# Mutating an antibody against an HTH psq-type domain

The target was a bacterial HTH psq-type domain-containing protein.

Target sequence: MPKGFPSLTKDQKQEIINRIKEKGEPVSDLAKEYGVVPKTIYNLLARSAQNTGALLELAKAKRENEALLKIIGGLVANQELGKKMQRGRDRK

Starting antibody Fv, numbered sequentially along each chain: VH: QVQLVQSGAEVKKPGASVKVSCKASGYTFIDSVFHWVRQAPGQGLEWMGYIIPPEADTEYNQKFKDRVTMTRDTSTSTVYMELSSLRSEDTAVYYCAREKLYDGDSMYWGQGTLVTVSS VL: DVVMTQSPLSLPVTLGQPASISCRSSQSLLNSDDGSSLHWFQQRPGQSPRRLIYKVSNRASGVPDRFSGSGSGTDFTLKISRVEAEDVGVYYCSQDGSLNPTFGGGTKVEIK

Co-folded model of the target and the binder:
Amino acid sequence: MPKGFPSLTKDQKQEIINRIKEKGEPVSDLAKEYGVVPKTIYNLLARSAQNTGALLELAKAKRENEALLKIIGGLVANQELGKKMQRGRDRK
Amino acid sequence: QVQLVQSGAEVKKPGASVKVSCKASGYTFIDSVFHWVRQAPGQGLEWMGYIIPPEADTEYNQKFKDRVTMTRDTSTSTVYMELSSLRSEDTAVYYCAREKLYDGDSMYWGQGTLVTVSS
Amino acid sequence: DVVMTQSPLSLPVTLGQPASISCRSSQSLLNSDDGSSLHWFQQRPGQSPRRLIYKVSNRASGVPDRFSGSGSGTDFTLKISRVEAEDVGVYYCSQDGSLNPTFGGGTKVEIK
């Protein structure tokens, strides 16, 4: 007899929603981690009565902001290394 | 009011690439899944893949994975399907189809784009 | 891939009579979200496909109530209670629950 498709548990669904909402994690990374296709996660967001468009824009902005902060931190560390040929901290 | 308008028919030689466009109007682009489905002459429907515009997430049929690329342009509400290394068996009508995320009761198909691959 | 098998391949029917199309999947389409991801499409001659039924039994907007879907697990049926001339065409079942959505081979409905 054929078997049914695997599905996410209630706890997994809530965890995925929270990681997108709170941490800005990309749908593709979460899909890969939980072994589902991206459409499953997009449907989950749509079903949860979240404003999916706004949520995903915010998640993207959080990711981009964090990436920019890492770049800025690296630039600051390089400036501190230049000052540390006259002294400075290496890391923030 | 809701429409998917695809680019016009194309004739290609083996080994070339084709890029078909699908412009969506009359509904929210961001909450949609866009599928590409082809139909060889006298044959049934064959799913090629989908793209989900918010993050441009794609899933491709394994058969086409190495030759197909799906993209989107949110500013023009347009999705694209590019198929490379064309062969004569790629001769088909290529359809885009839009479904609304979650609910699934709203699904519309474009008019189809005939791609003919001949030497 | 989940193989979708339709029967019959050709279905001549008399106007006003019922028609029934069978679709069987090689794998159960049940999942814990209470939805089977089985859908039905109609393609009239020379036209693009359209969705008739989604998630087994839900009629899409604008689809006449003479169309109905039923089934579960691996066995599904599309019924037309009274065939009309405009119902000529090819009917496809499909599933999108697996990584690779698939279509059945089609059932050609003709008026006899």

None of these antibodies was made or tested, so every structure and binding effect here is a prediction.

## The heavy chain along the target's K39–R47 helix

The first mutant was H:P54→I (H: and L: mark the antibody's heavy and light chains, and unprefixed residues belong to the target). The proline, in CDR-H2, rested against Y42 and L56. The swap was predicted to be harmless, and the starting design remained the baseline. Isoleucine touched the same two residues, suggesting that either nonpolar side chain could cover this patch.

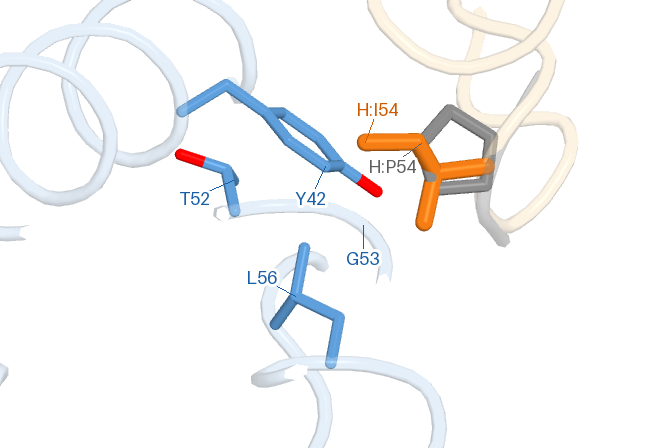
H:P54→I beside Y42 and L56, with the old side chain in gray, the new one in orange and target residues in blue. Here and below, any dashes link polar atoms that lie close in one sampled model; the discussion ignores those that don't recur across predictions.

In CDR-H3, H:Y102→G removed a tyrosine that lay against A46 and R47 and hydrogen-bonded to N43 through its backbone. This mutant came out ahead in the prediction and became the baseline. The glycine backbone bonded to both N43 and R47. Shedding the bulky ring may have let the loop settle more comfortably against the helix.

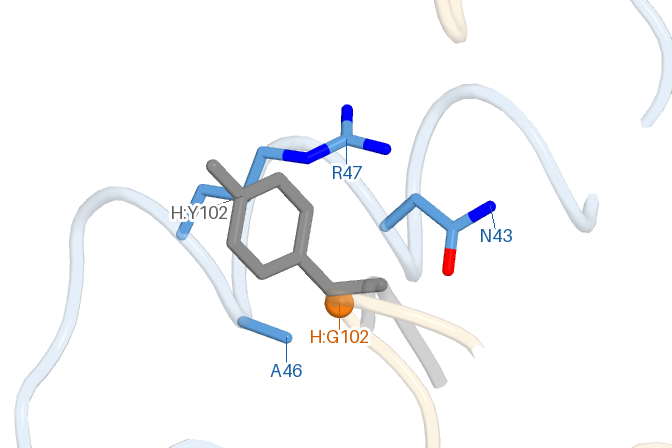
H:Y102→G with N43, A46 and R47.

H:V33→L enlarged a CDR-H1 side chain that touched K39. Predicted binding was essentially unchanged, so the valine stayed. Leucine also touched K39, and its extra carbon found no new partner.

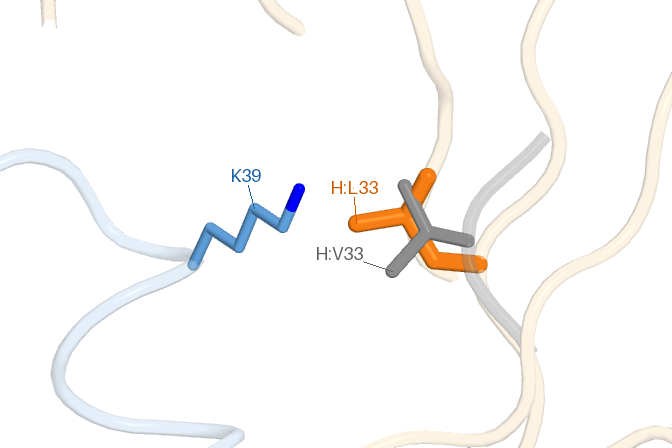
H:V33→L next to K39.

The next mutant was H:D57→H/L:P101→D. The CDR-H2 aspartate contacted P38 and Y42 and hydrogen-bonded to the latter, while the CDR-L3 proline had no consistent target contact. The pair was computed to be favorable, and both mutations entered the baseline.

Histidine still lay against P38 and Y42, without the hydrogen bond, and L:D101 made no lasting contact. Nearby, H:E55 gained a bond to Y42 and contact with L56, and H:P54 reached G53, while H:V33 and H:Y50 let go of K39. A resettling of CDR-H2 could explain the gain, but neither mutation was tried alone.

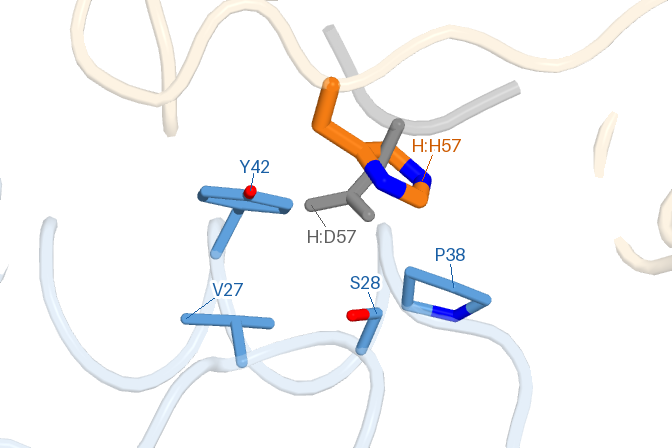
H:D57→H among V27, S28, P38 and Y42.

## Around K39 and the target's N-terminal loop

L:G97→R put a long, charged side chain on a CDR-L3 glycine that only grazed F5 and V37. The mutant was expected to be a weaker binder and was dropped. Arginine leaned on F5 and bonded to the P6 backbone, but CDR-L1 lost its hydrogen bonds to the backbones of F5 and L8, as well as a contact with P2. Making room for arginine probably disturbed the way the two loops met.

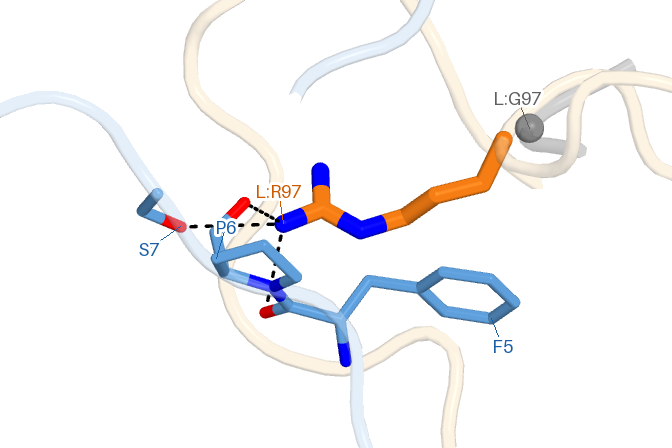
L:G97→R with F5, P6 and S7.

H:E99→R reversed the charge of a CDR-H3 glutamate that formed a salt bridge with K39. This was predicted to be harmful, and the glutamate was retained. Arginine hardly reached K39, although L:D96 made additional contacts with that lysine. The likely cost was replacing an attractive charge pair with two positive groups.

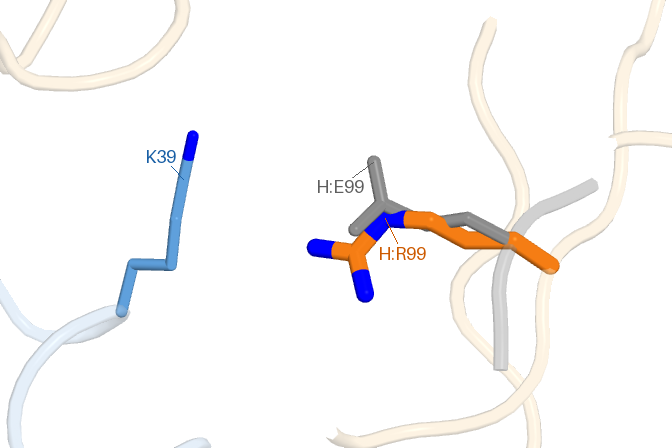
H:E99→R beside K39.

In CDR-L1, L:D33→S replaced an aspartate that touched S7, bonded to the L8 backbone and formed a salt bridge with K13. The prediction hardly moved, and the baseline stood. Serine preserved the S7 and L8 interactions and lost only the salt bridge. A small polar group seemed sufficient here, so this charge pair apparently mattered less than the one at H:E99.

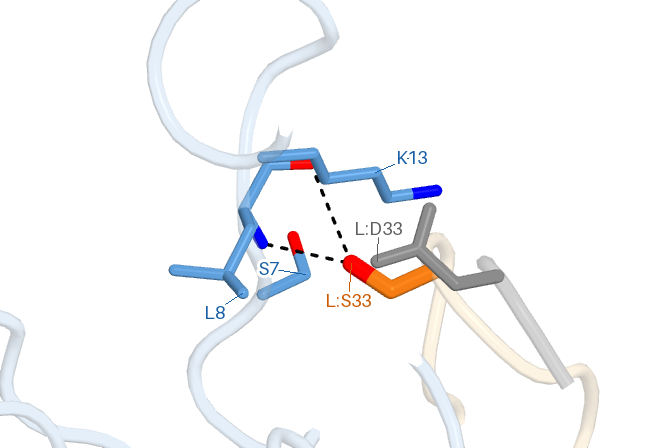
L:D33→S with S7, L8 and K13.

L:L30→H/L:G97→Y changed two light-chain loops at once. The leucine shared a backbone-to-backbone hydrogen bond with F5, and the glycine brushed F5 and V37. The mutant came out behind in the prediction and was set aside.

Both new residues made only glancing contacts, the F5 backbone bond disappeared, and L:L29 and L:S28 lost touch with F5 and P2, respectively. The resemblance to L:G97→R suggested that bulk in place of glycine was again disruptive, though the histidine could have contributed.

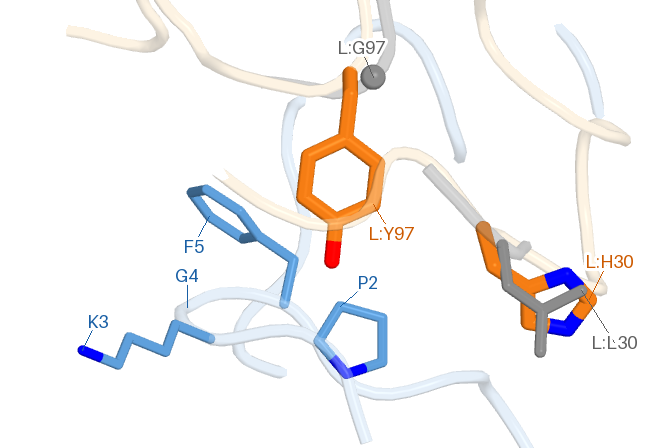
L:L30→H/L:G97→Y near P2, K3, G4 and F5.

## CDR-H2 around Y42

H:I52→V trimmed one carbon from a side chain resting on Y42. The mutation was predicted to be helpful and joined the baseline. Valine kept the Y42 contact, while H:E55 gained a bond to the V27 backbone and H:H57 reached S28 and bonded to Y42. Some contacts elsewhere went, including the bond from H:G102 to N43. The smaller residue may have allowed its CDR-H2 neighbors to fit more closely.

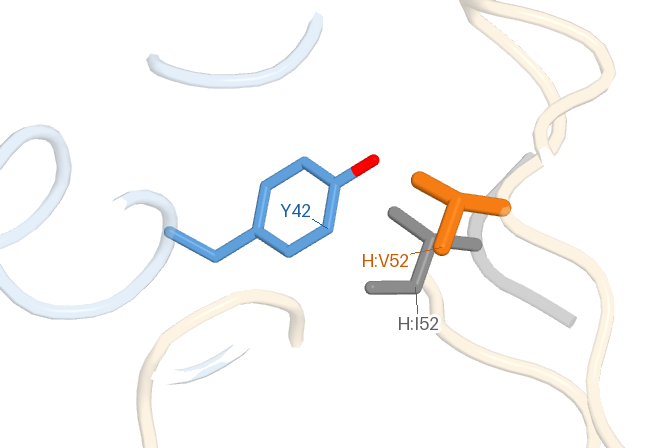
H:I52→V against Y42.

Next came H:D31→S/H:E55→R. The CDR-H1 aspartate bonded to the G53 backbone. The glutamate touched V27 and L56, hydrogen-bonded to Y42 and the V27 backbone, and formed a salt bridge with R63. The combination was computed to be strongly unfavorable and was discarded.

Serine had no stable partner, and arginine lay against P26 and K60 with its positive charge close to R63. Neighboring contacts with T52, G53 and E57 also vanished. Losing the glutamate's network and adding repulsion was a plausible cause, although this mutant could not separate the two mutations.

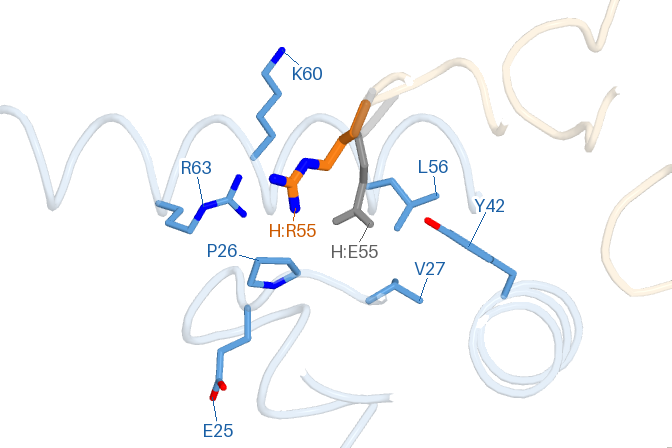
H:E55→R among P26, V27, Y42, L56, K60 and R63.

## CDR-L1 and CDR-H3 near N43

L:D34→I exchanged an aspartate that touched and hydrogen-bonded to N43 and paired with the charge of R47. It came out level in the prediction and was not adopted. Isoleucine nestled against K39 and N43, while L:D33 picked up T40 and L:S98 picked up F5. The added packing may have offset the lost polar interactions.

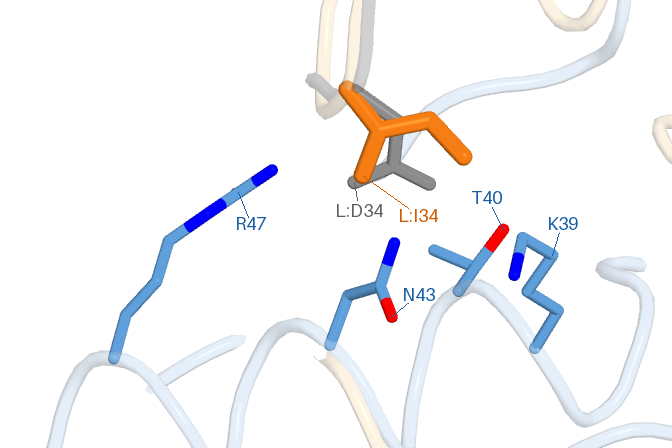
L:D34→I with K39, T40, N43 and R47.

H:G102→T/L:N31→D altered two residues in light contact with the target. In this baseline, the glycine skimmed Y42, N43 and A46, and the asparagine skimmed F5, P6 and T40. The result was expected to be a weaker binder, so neither mutation was kept.

Threonine pressed on A46, and the new aspartate found no regular partner. L:D33 lost its hold on S7 and L8, and L:D34 no longer packed against N43. A branched residue may have constrained CDR-H3, or another negative charge may have unsettled the already acidic CDR-L1.

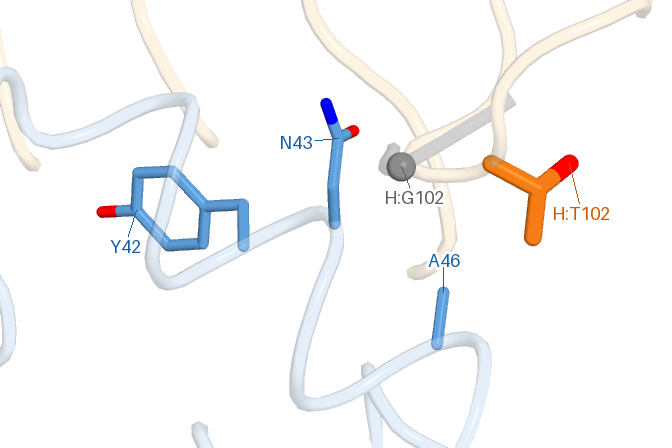
H:G102→T beside Y42, N43 and A46.

## Backbone contacts at F5 and V27

L:L30→R placed a charge on the residue whose backbone bonded to that of F5. It was predicted to be harmless, leaving the baseline as it was. The bond survived, and the framework residue L:V2 gained contact with F5. Because the bond used main-chain atoms, it probably did not require leucine.

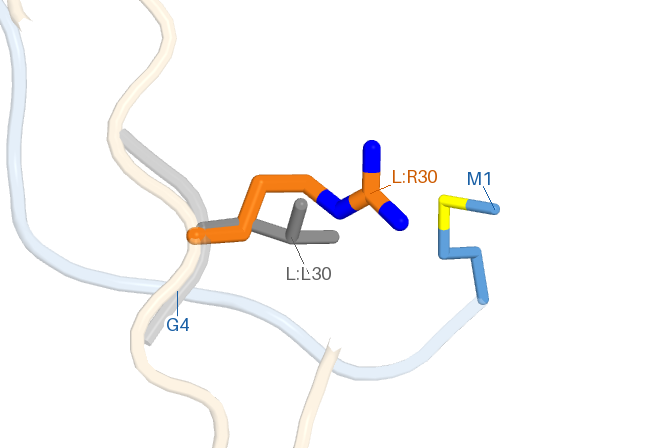
L:L30→R near M1 and G4.

H:E55→Y substituted an aromatic ring for the glutamate that engaged V27, Y42, L56 and R63. This mutant came out far behind in the prediction and was rejected. Tyrosine lay against Y42 but reproduced neither the hydrogen bonds nor the salt bridge, and neighboring contacts with G53 and E57 were lost. A few gains elsewhere did not compensate. With no second mutation or added positive charge involved, the result suggested that the glutamate's own shape and charge mattered.

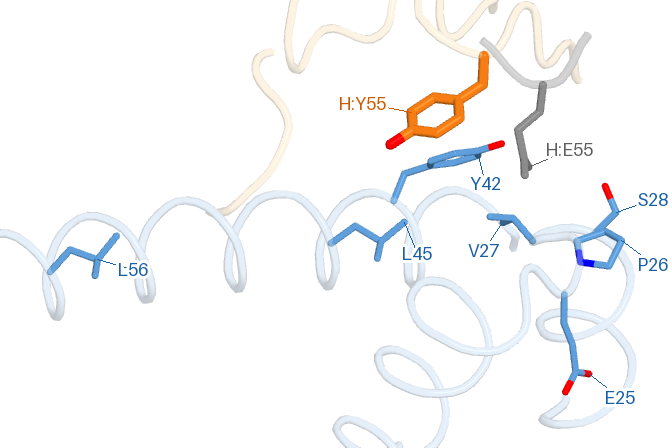
H:E55→Y among V27, S28, Y42 and L56.

L:L30→M swapped the leucine bonded to the F5 backbone for a more flexible nonpolar residue. The change was computed to be neutral, and leucine stayed. The backbone bond held, L:V2 touched F5, and L:D34 gained a bond to T40. As with arginine, the side chain seemed to matter little, which made L:G97→Y the likelier, though unproven, culprit in the earlier double mutant.

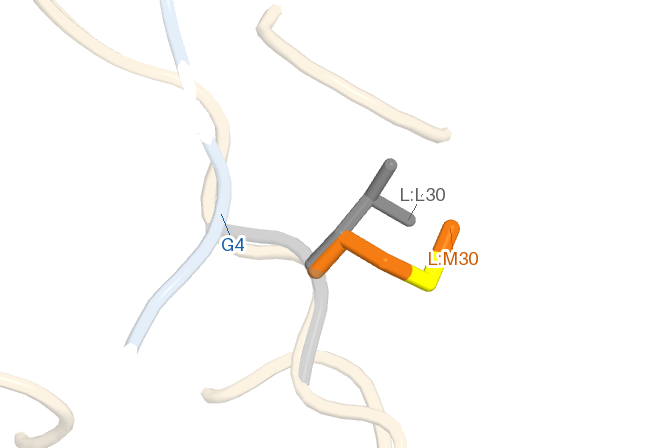
L:L30→M next to G4.

## The whole interface

The best design carried H:I52→V/H:D57→H/H:Y102→G/L:P101→D and came out far ahead of the starting antibody in the prediction.

Final sequence: VH: QVQLVQSGAEVKKPGASVKVSCKASGYTFIDSVFHWVRQAPGQGLEWMGYIVPPEAHTEYNQKFKDRVTMTRDTSTSTVYMELSSLRSEDTAVYYCAREKLGDGDSMYWGQGTLVTVSS VL: DVVMTQSPLSLPVTLGQPASISCRSSQSLLNSDDGSSLHWFQQRPGQSPRRLIYKVSNRASGVPDRFSGSGSGTDFTLKISRVEAEDVGVYYCSQDGSLNDTFGGGTKVEIK

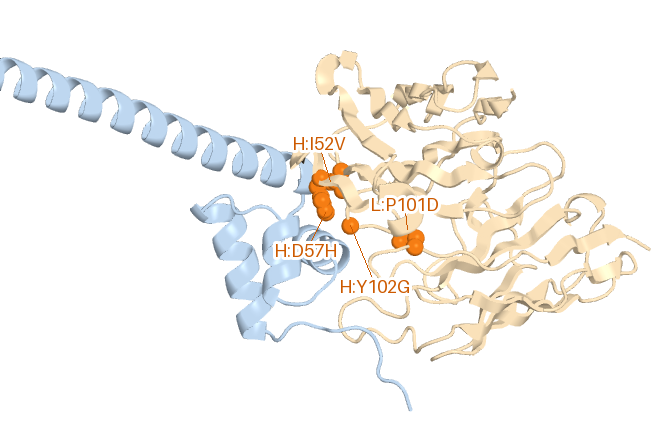
The final complex, with the target in pale blue, the antibody in pale orange and side chains that differ from the start as orange spheres.

The predictions most clearly favored keeping H:E55, whose glutamate linked the V27 backbone, Y42 and R63. Around it, they favored a compact nonpolar H:V52 against Y42, which H:H57 and H:L101 also covered, although the histidine's benefit was never separated from that of L:D101. In CDR-H3, they favored glycine over tyrosine at H:102 and an acidic H:E99 facing K39, a lysine that also paired with L:D96.

On the light chain, the predictions favored preserving CDR-L1's hydrogen bonds to the F5 and L8 backbones, with a small polar residue at L:33 and some freedom of side chain at L:30. The salt bridges to K13 and R47 each appeared replaceable. The changes they disfavored were bulk at L:G97, a positive charge facing K39, and above all the loss of the glutamate at H:55.